Side-chain replacements in a nanobody against a Mycoplasma DUF285 protein

The target was a DUF285 domain-containing protein from the Mycoplasma mycoides group, possibly a single domain of it.

Target sequence: MSKVKSLYNTFAGAVSFNRNISNWVTSNVENMQGTFSRAKSFSQNLSKWDVKKVIITKDFNKEVQNTFGNENLPKFNISITYSK

Starting nanobody, numbered sequentially along the chain: QVQLVESGGGLVQPGGSLRLSCAASGFTLSDNLVNWYRQVPGQGLEWVTSIFTDSEAYYADSVKGRFTVSRDNPKSTVSLQMNSLKPEDTGVYYCMAFNPLSMEPTHWGQGTQVTVSS

Here is the predicted structure of the unmutated complex.
Amino acid sequence: MSKVKSLYNTFAGAVSFNRNISNWVTSNVENMQGTFSRAKSFSQNLSKWDVKKVIITKDFNKEVQNTFGNENLPKFNISITYSK
Amino acid sequence: QVQLVESGGGLVQPGGSLRLSCAASGFTLSDNLVNWYRQVPGQGLEWVTSIFTDSEAYYADSVKGRFTVSRDNPKSTVSLQMNSLKPEDTGVYYCMAFNPLSMEPTHWGQGTQVTVSS
Repeated sequence: MSKVKSLYNTFAGAVSFNRNISNWVTSNVENMQGTFSRAKSFSQNLSKWDVKKVIITKDFNKEVQNTFGNENLPKFNISITYSK
Repeated sequence: QVQLVESGGGLVQPGGSLRLSCAASGFTLSDNLVNWYRQVPGQGLEWVTSIFTDSEAYYADSVKGRFTVSRDNPKSTVSLQMNSLKPEDTGVYYCMAFNPLSMEPTHWGQGTQVTVSS
């Protein structure tokens, strides 16, 4: 159950969450699967997050691409993929 | 020794209440964001609530208005008050703590079973 270096589903479904978390230390994070999936209110600028070690981005912003996307996304080296 | 331990689970009838506790020893809980998750049968791990170091709290839609999370930093505990419980709230509840401003490992509890059934 323990996931060192993972933000897997951390705020999935967190529909009212919009706290500024841009100062989080992300340099060792490898898994960002689903971190903001369905987080309908989230719109903070995470473009400065260190994502050099991130290897999993599936569903990172699933269903909220219109409200949390573009210039606010972390600068991922790999594309975000989406499940159905 | 570093520990995070959940307690307070049990069997309750629909409409009942339970209060879960997440207790830390060996580390500074006040520096940690604390999340509650549940593992509901037939579904993966589901985020339930987060409470930040300043006690600001956020909730999943499915529990908003029924669950309240609070922290007591002097006692190194976080509590989850669960009211108006439904059968779909059945699952193993885990607390997780980490300091998002450091590289320290994430701490997980062992889980506590909540069963809502008549």

All the structures and outcomes here were predicted by computation, and none was measured experimentally.

Variant 1. With arginine in place of Asp54 in CDR2, predicted affinity fell sharply from that of the starting design, our first reference. Asp54 had formed a salt bridge with the target's Arg19, and the variant could not be placed on the target with confidence. Setting one positive charge against another probably turned an attraction into a repulsion, and we kept the aspartate.

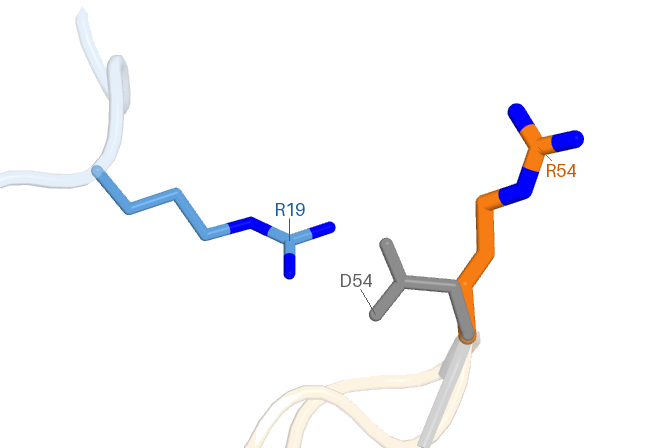
Arginine in place of Asp54 near target Arg19, overlaid on the earlier pose, with the old side chain gray, the new one orange and target residues blue. Dashes in these pictures mark polar contacts in a single prediction; a bond that most other predictions lack is treated as absent in the text.

Variant 2. Phenylalanine in place of Leu33 and glutamate in place of Asn35, both in CDR1, were predicted to make the nanobody a much weaker binder. Leu33 had rested against the target's Trp24, while Asn35 only grazed its Thr10. No reliable binding mode emerged. The ring may have crowded the interface, or the charge may have been buried without a partner, but we could not separate the two.

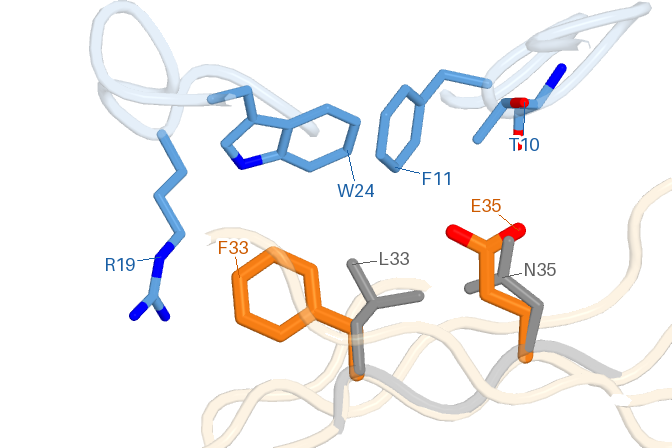
Phenylalanine in place of Leu33 and glutamate in place of Asn35, overlaid on the earlier pose, with target Thr10, Phe11, Arg19 and Trp24.

Variant 3. Following the introduction of phenylalanine in place of Leu101 in CDR3, computed affinity increased. Leucine had lain against the target's Asn23, and phenylalanine reached Trp24 as well, plausibly because a broad, flat ring covers more of that surface. Elsewhere, the hydrogen bond to the target's Thr10 backbone passed from the nanobody's Trp47 to its Tyr37. The Tyr59 backbone also bonded to target Ser16, and Phe98 met target Leu7. This became the reference.

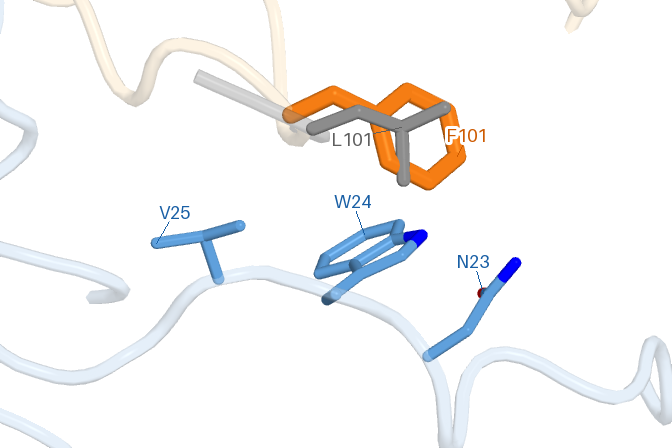
Phenylalanine in place of Leu101, with target Asn23, Trp24 and Val25.

Variant 4. For the variant with proline in place of Met103 in CDR3, predicted affinity improved. Methionine had touched the target's Val25 and Thr26, whereas proline sat against Asn28. That exchange alone hardly explained the gain, although proline restricts the backbone and may have helped hold the loop in a suitable shape. We carried it forward.

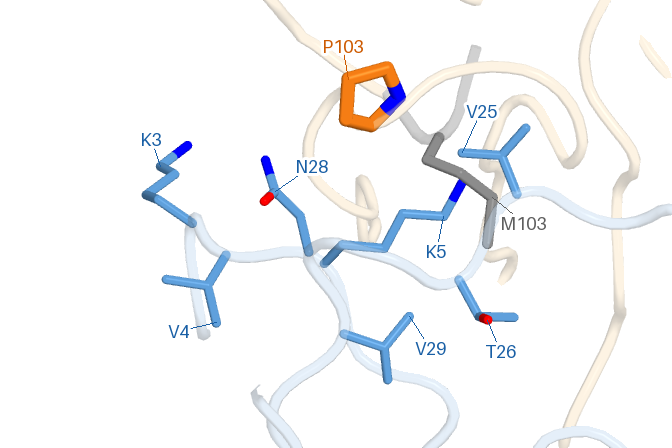
Proline in place of Met103, with target residues including Val25, Thr26 and Asn28.

Variant 5. Serine in place of Phe52 in CDR2, together with lysine in place of Thr106 in CDR3, was expected to weaken binding greatly. Phe52 had nestled among the target's Phe11, Phe17, Arg19, Ile21 and Trp24, and Thr106 had hydrogen-bonded to the backbone of its Ser6. The variant found no dependable position. Serine could hardly fill that largely hydrophobic patch, and lysine might have been repelled by the target's nearby Lys5, so either could have been responsible.

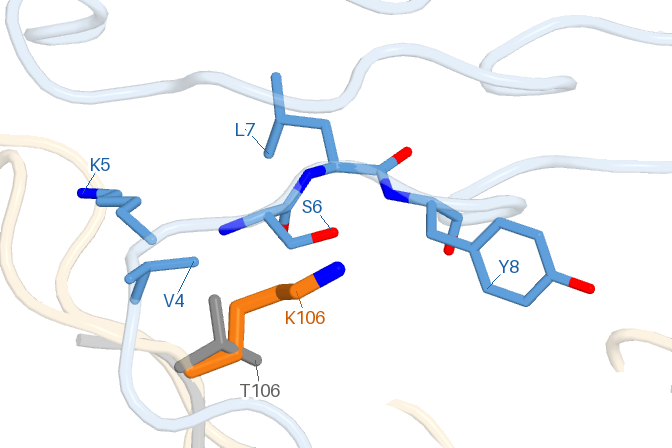
Lysine in place of Thr106, overlaid on the earlier pose, with target Val4, Lys5, Ser6, Leu7 and Tyr8.

Variant 6. With alanine alone in place of Phe52, modelled affinity dropped steeply against the reference. Only a methyl group remained where the ring had met the target's aromatic cluster, and the complex could no longer be modelled with confidence. Losing the ring was therefore enough by itself, presumably because it left a large nonpolar surface uncovered.

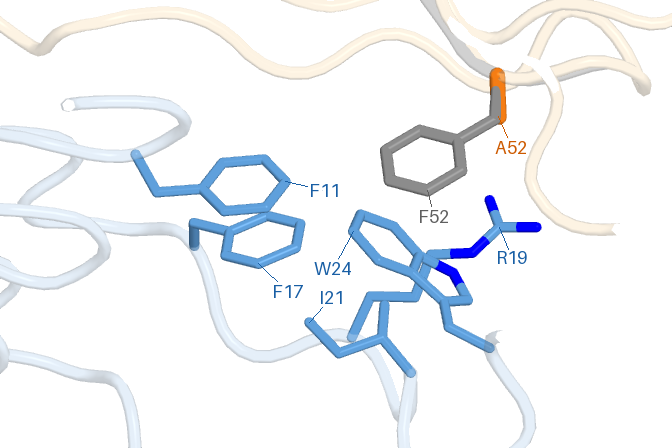
Alanine in place of Phe52, overlaid on the earlier pose, with target Phe11, Phe17, Arg19, Ile21 and Trp24.

Variant 7. For leucine in place of Phe98 in CDR3, predicted affinity held about steady. Phenylalanine had contacted the target's Lys5, Leu7, Thr10 and Trp24, and leucine retained only Trp24. The nanobody's Thr106 also lost its bond to the target's Ser6 backbone. Those losses cost surprisingly little, suggesting that hydrophobic contact with Trp24 was the useful part of this position. The reference stayed as it was.

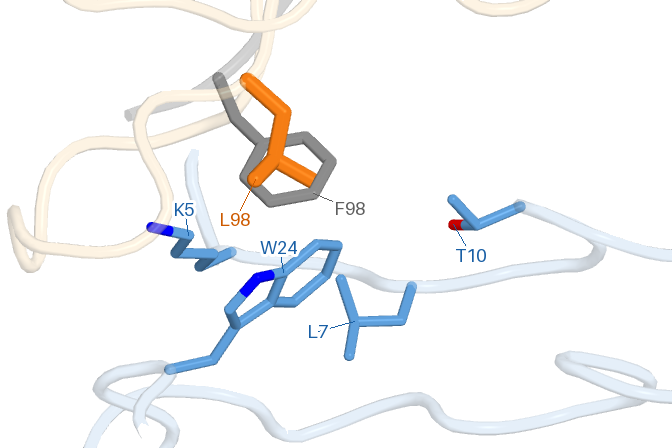
Leucine in place of Phe98, with target Lys5, Leu7, Thr10 and Trp24.

Variant 8. Threonine in place of Phe52 was predicted to leave the nanobody far less able to bind, and its position on the target became uncertain. Threonine has a little more bulk than alanine, but it is short and partly polar, and probably could not span the target surface from Phe11 and Phe17 to Trp24. Phenylalanine stayed.

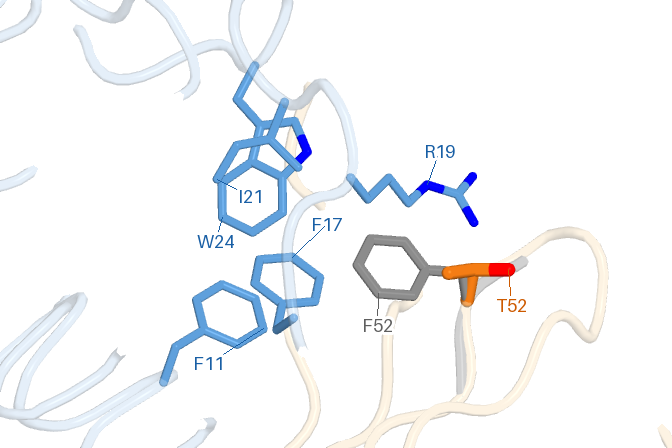
Threonine in place of Phe52, overlaid on the earlier pose, with target Phe11, Phe17, Arg19, Ile21 and Trp24.

Variant 9. After glutamate was put in place of Phe52, computed affinity decreased greatly. In principle a carboxylate could have paired with the target's Arg19, but no trustworthy complex formed. The other target residues around the ring were hydrophobic, and a charge among them was likely a poor substitute for aromatic packing.

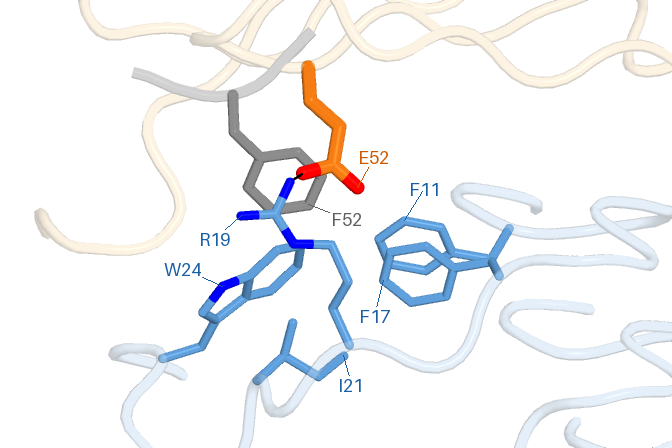
Glutamate in place of Phe52, with target Phe11, Phe17, Arg19, Ile21 and Trp24.

Variant 10. For aspartate in place of Thr106, predicted affinity improved. Aspartate preserved the hydrogen bond to the target's Ser6 backbone and added contact with Lys5. Its negative charge may have suited that lysine, though no salt bridge appeared. In the framework, Tyr37 gained hydrogen bonds to target Thr10 and the Tyr8 backbone, and Trp47 reached target Phe11, while CDR1's Asn35 lost its bond to the Thr10 backbone. This was our new reference.

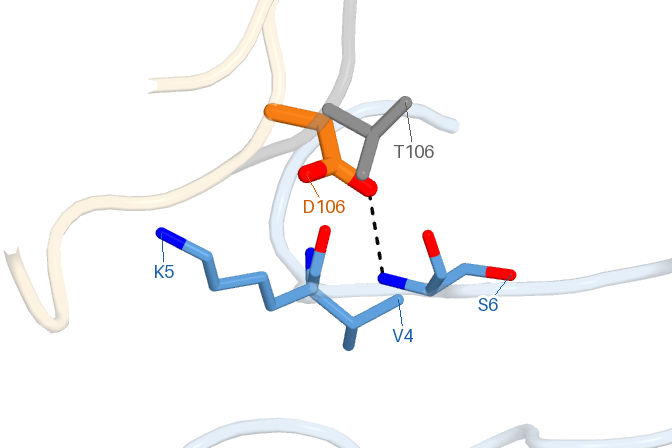
Aspartate in place of Thr106, with target Val4, Lys5 and Ser6.

Variant 11. Leucine in place of Phe52 and serine in place of Tyr58, both in CDR2, were expected to make binding much weaker. Leucine still touched the target's Phe11 and Phe17, but missed Arg19, Ile21 and Trp24. Serine met target Ala14, whereas tyrosine had covered Phe17 and Arg19. Framework contacts with target Thr10 and Phe11 also went, and a new salt bridge from Asp61 to target Arg38 did not compensate. Removing both rings probably stripped away too much packing, though their shares remained unknown.

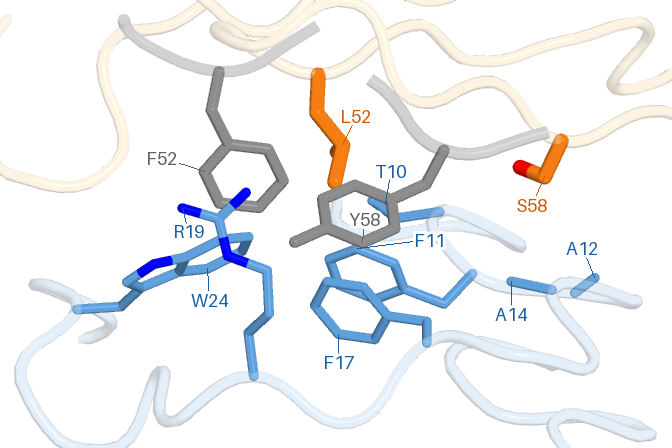
Leucine in place of Phe52 and serine in place of Tyr58, with target residues including Phe11, Ala14, Phe17, Arg19 and Trp24.

Variant 12. With alanine in place of Phe52, now in the reference carrying Asp106, modelled affinity again fell a long way. The ring's contacts with the target's aromatic cluster gave way to an unresolved binding mode. The gain in CDR3 apparently could not make up for a gap beside CDR2.

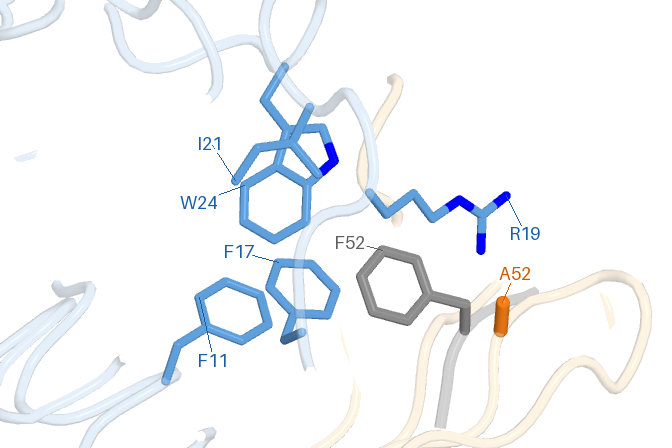
Alanine in place of Phe52 in the Asp106 background, with target Phe11, Phe17, Arg19, Ile21 and Trp24.

Variant 13. For serine in place of Asn35, predicted affinity declined. Asparagine had only brushed the target's Thr10, and serine made no lasting contact. However, the nanobody's Tyr37 lost its hydrogen bonds to target Tyr8 and Thr10, and Phe52 lost touch with target Ile21. Asn35 may thus have supported its neighbours in a way the shorter serine could not, and we retained it.

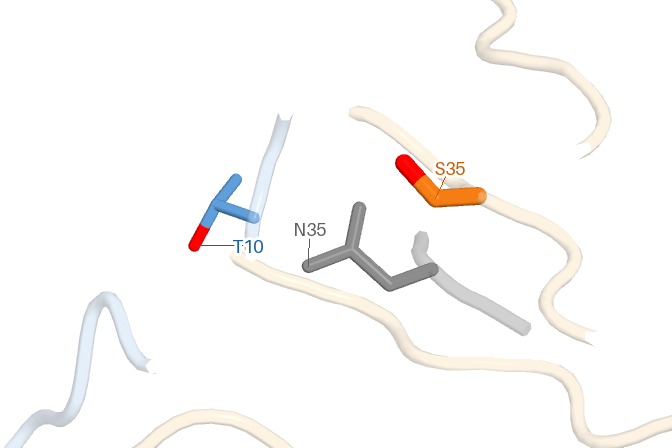
Serine in place of Asn35, with target Thr10.

Variant 14. Glutamate in place of Asp54, with leucine in place of Asp106, was predicted to reduce binding severely, and no convincing arrangement on the target remained. Glutamate kept the charge that had paired with target Arg19, but its extra length may have spoiled the geometry. Leucine's side chain could neither hydrogen-bond to the target's Ser6 backbone nor complement Lys5. Neither replacement was tried alone, so the cause stayed open.

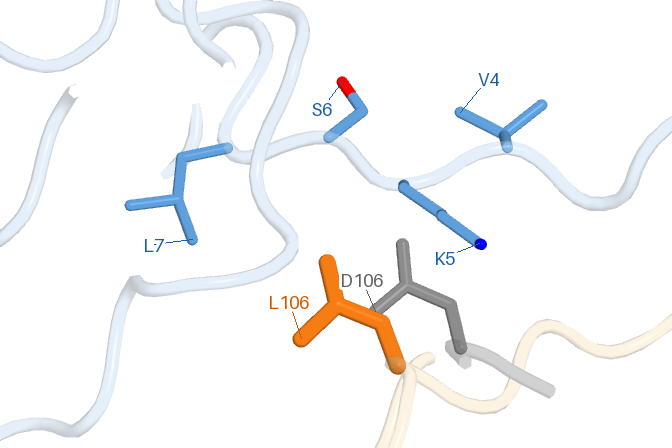
Leucine in place of Asp106, with target Val4, Lys5, Ser6 and Leu7.

Variant 15. With leucine in place of both Phe98 and Pro103, computed affinity rose above the reference. Leu98 kept target Trp24 but gave up Lys5 and Leu7. Leu103 preserved a backbone hydrogen bond to target Asn28 and lay against that residue, where proline had leaned on Val25. The nanobody's Asn35 and Tyr37 now bonded to the target's Thr10 backbone and Trp47 met Gly13, while contacts with Tyr8 and the Thr10 side chain were lost. Leu98 had been neutral earlier, which hinted at a role for Leu103, but the gain may have needed both. We carried both forward.

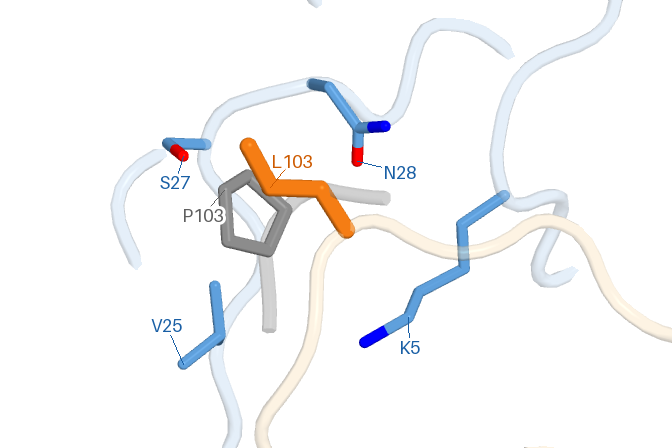
Leucine in place of Pro103, with target Lys5, Val25, Ser27 and Asn28.

Variant 16. For valine in place of Pro105 in CDR3, predicted affinity declined markedly. Proline had rested on the target's Lys3 and Val4, while valine scarcely reached Ser2. The backbones of the nanobody's Asn99, Pro100 and Ser102 all lost their hydrogen bonds to target Lys5. This suggested that the proline ring had also shaped the loop around that lysine, and we kept it.

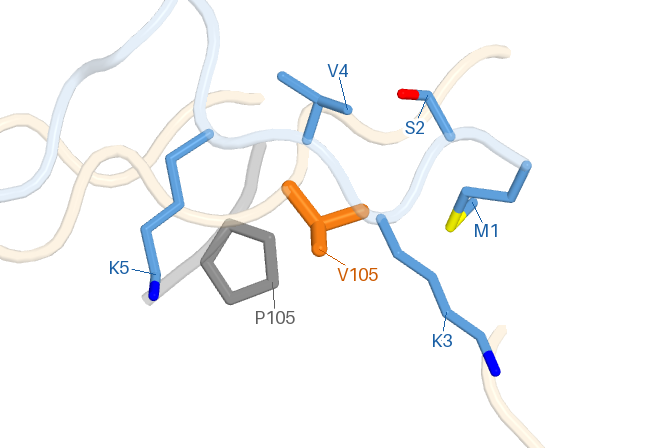
Valine in place of Pro105, with target Met1, Ser2, Lys3, Val4 and Lys5.

Variant 17. Tryptophan in place of Glu104 in CDR3 was expected to give a far weaker binder. Glutamate had made only glancing contact with the target's Lys5, and tryptophan settled against Lys3. Meanwhile, backbone bonds from Pro100 to target Lys5 and from Leu103 to target Asn28 disappeared, as did Pro105's contact with target Val4. The bulky ring may have displaced the loop, and losing a negative charge near the lysines may have added to the cost.

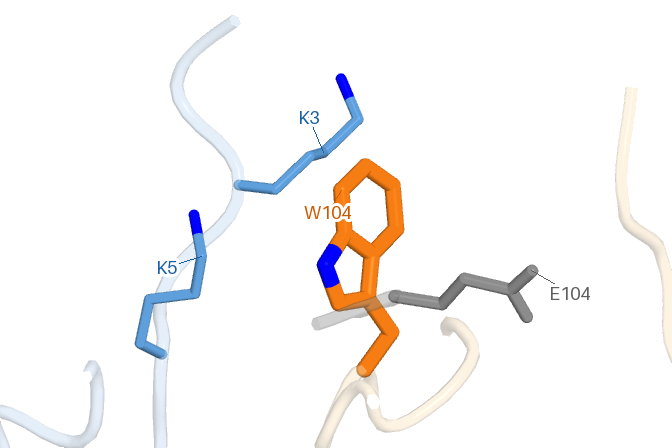
Tryptophan in place of Glu104, with the earlier nanobody overlaid on the new pose and target Lys3 and Lys5 drawn.

Variant 18. Following methionine in place of Leu33 and glutamate in place of Phe101, modelled affinity decreased substantially. Methionine kept target Trp24 and added Phe11, but glutamate abandoned Asn23 and Trp24 and only skimmed Val25. Leu103 gained contact with target Val25, while Pro100 lost its backbone bond to target Lys5. Exchanging the ring at 101 for a charge seemed the likelier cause, consistent with variant 3, although the two replacements were not separated.

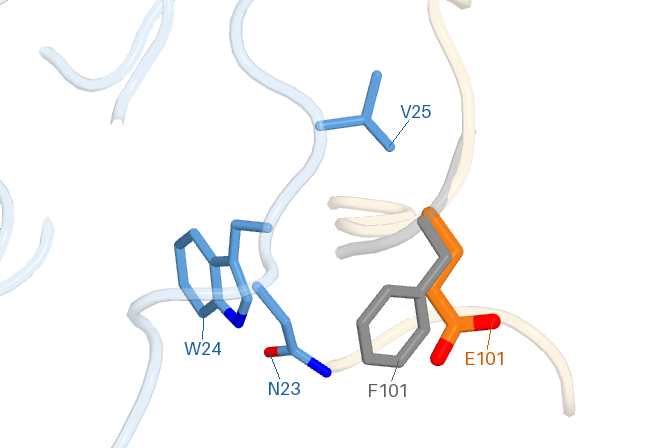
Glutamate in place of Phe101, with target Asn23, Trp24 and Val25.

The best design overall was variant 15, predicted to bind far better than the start and with a confidently modelled interface. It carried Leu98, Phe101, Leu103 and Asp106, all in CDR3.

Final sequence: QVQLVESGGGLVQPGGSLRLSCAASGFTLSDNLVNWYRQVPGQGLEWVTSIFTDSEAYYADSVKGRFTVSRDNPKSTVSLQMNSLKPEDTGVYYCMALNPFSLEPDHWGQGTQVTVSS

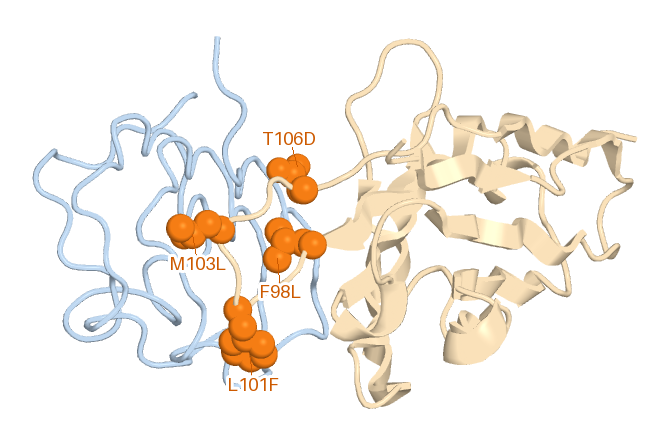
The final complex, with the target pale blue, the nanobody pale orange and the side chains that differ from the start as orange spheres.

So what did this target want from a binder? Above all, the predictions favored hydrophobic cover for the aromatic residues in its loops. The nanobody's Phe52 spanned target Phe11, Phe17 and Trp24, and no replacement tried there was tolerated. Leu33, Leu98, Pro100 and Phe101 also gathered around Trp24, with a ring preferred at 101 and leucine sufficient at 98. Target Arg19 was met by the acidic Asp54 and Glu56 and by the ring of Tyr58.

The predictions also favored polar partners for the target's backbone: Asn35 and Tyr37 at Thr10, and aspartate at 106 for Ser6. In CDR3, they favored keeping Glu104 and Pro105, which seemed to preserve the loop's backbone bonds around target Lys5, with Leu103 against target Asn28. The changes to avoid were small or charged side chains at 52, a positive charge at 54, serine at 35, a bulky ring at 104 and the loss of proline at 105.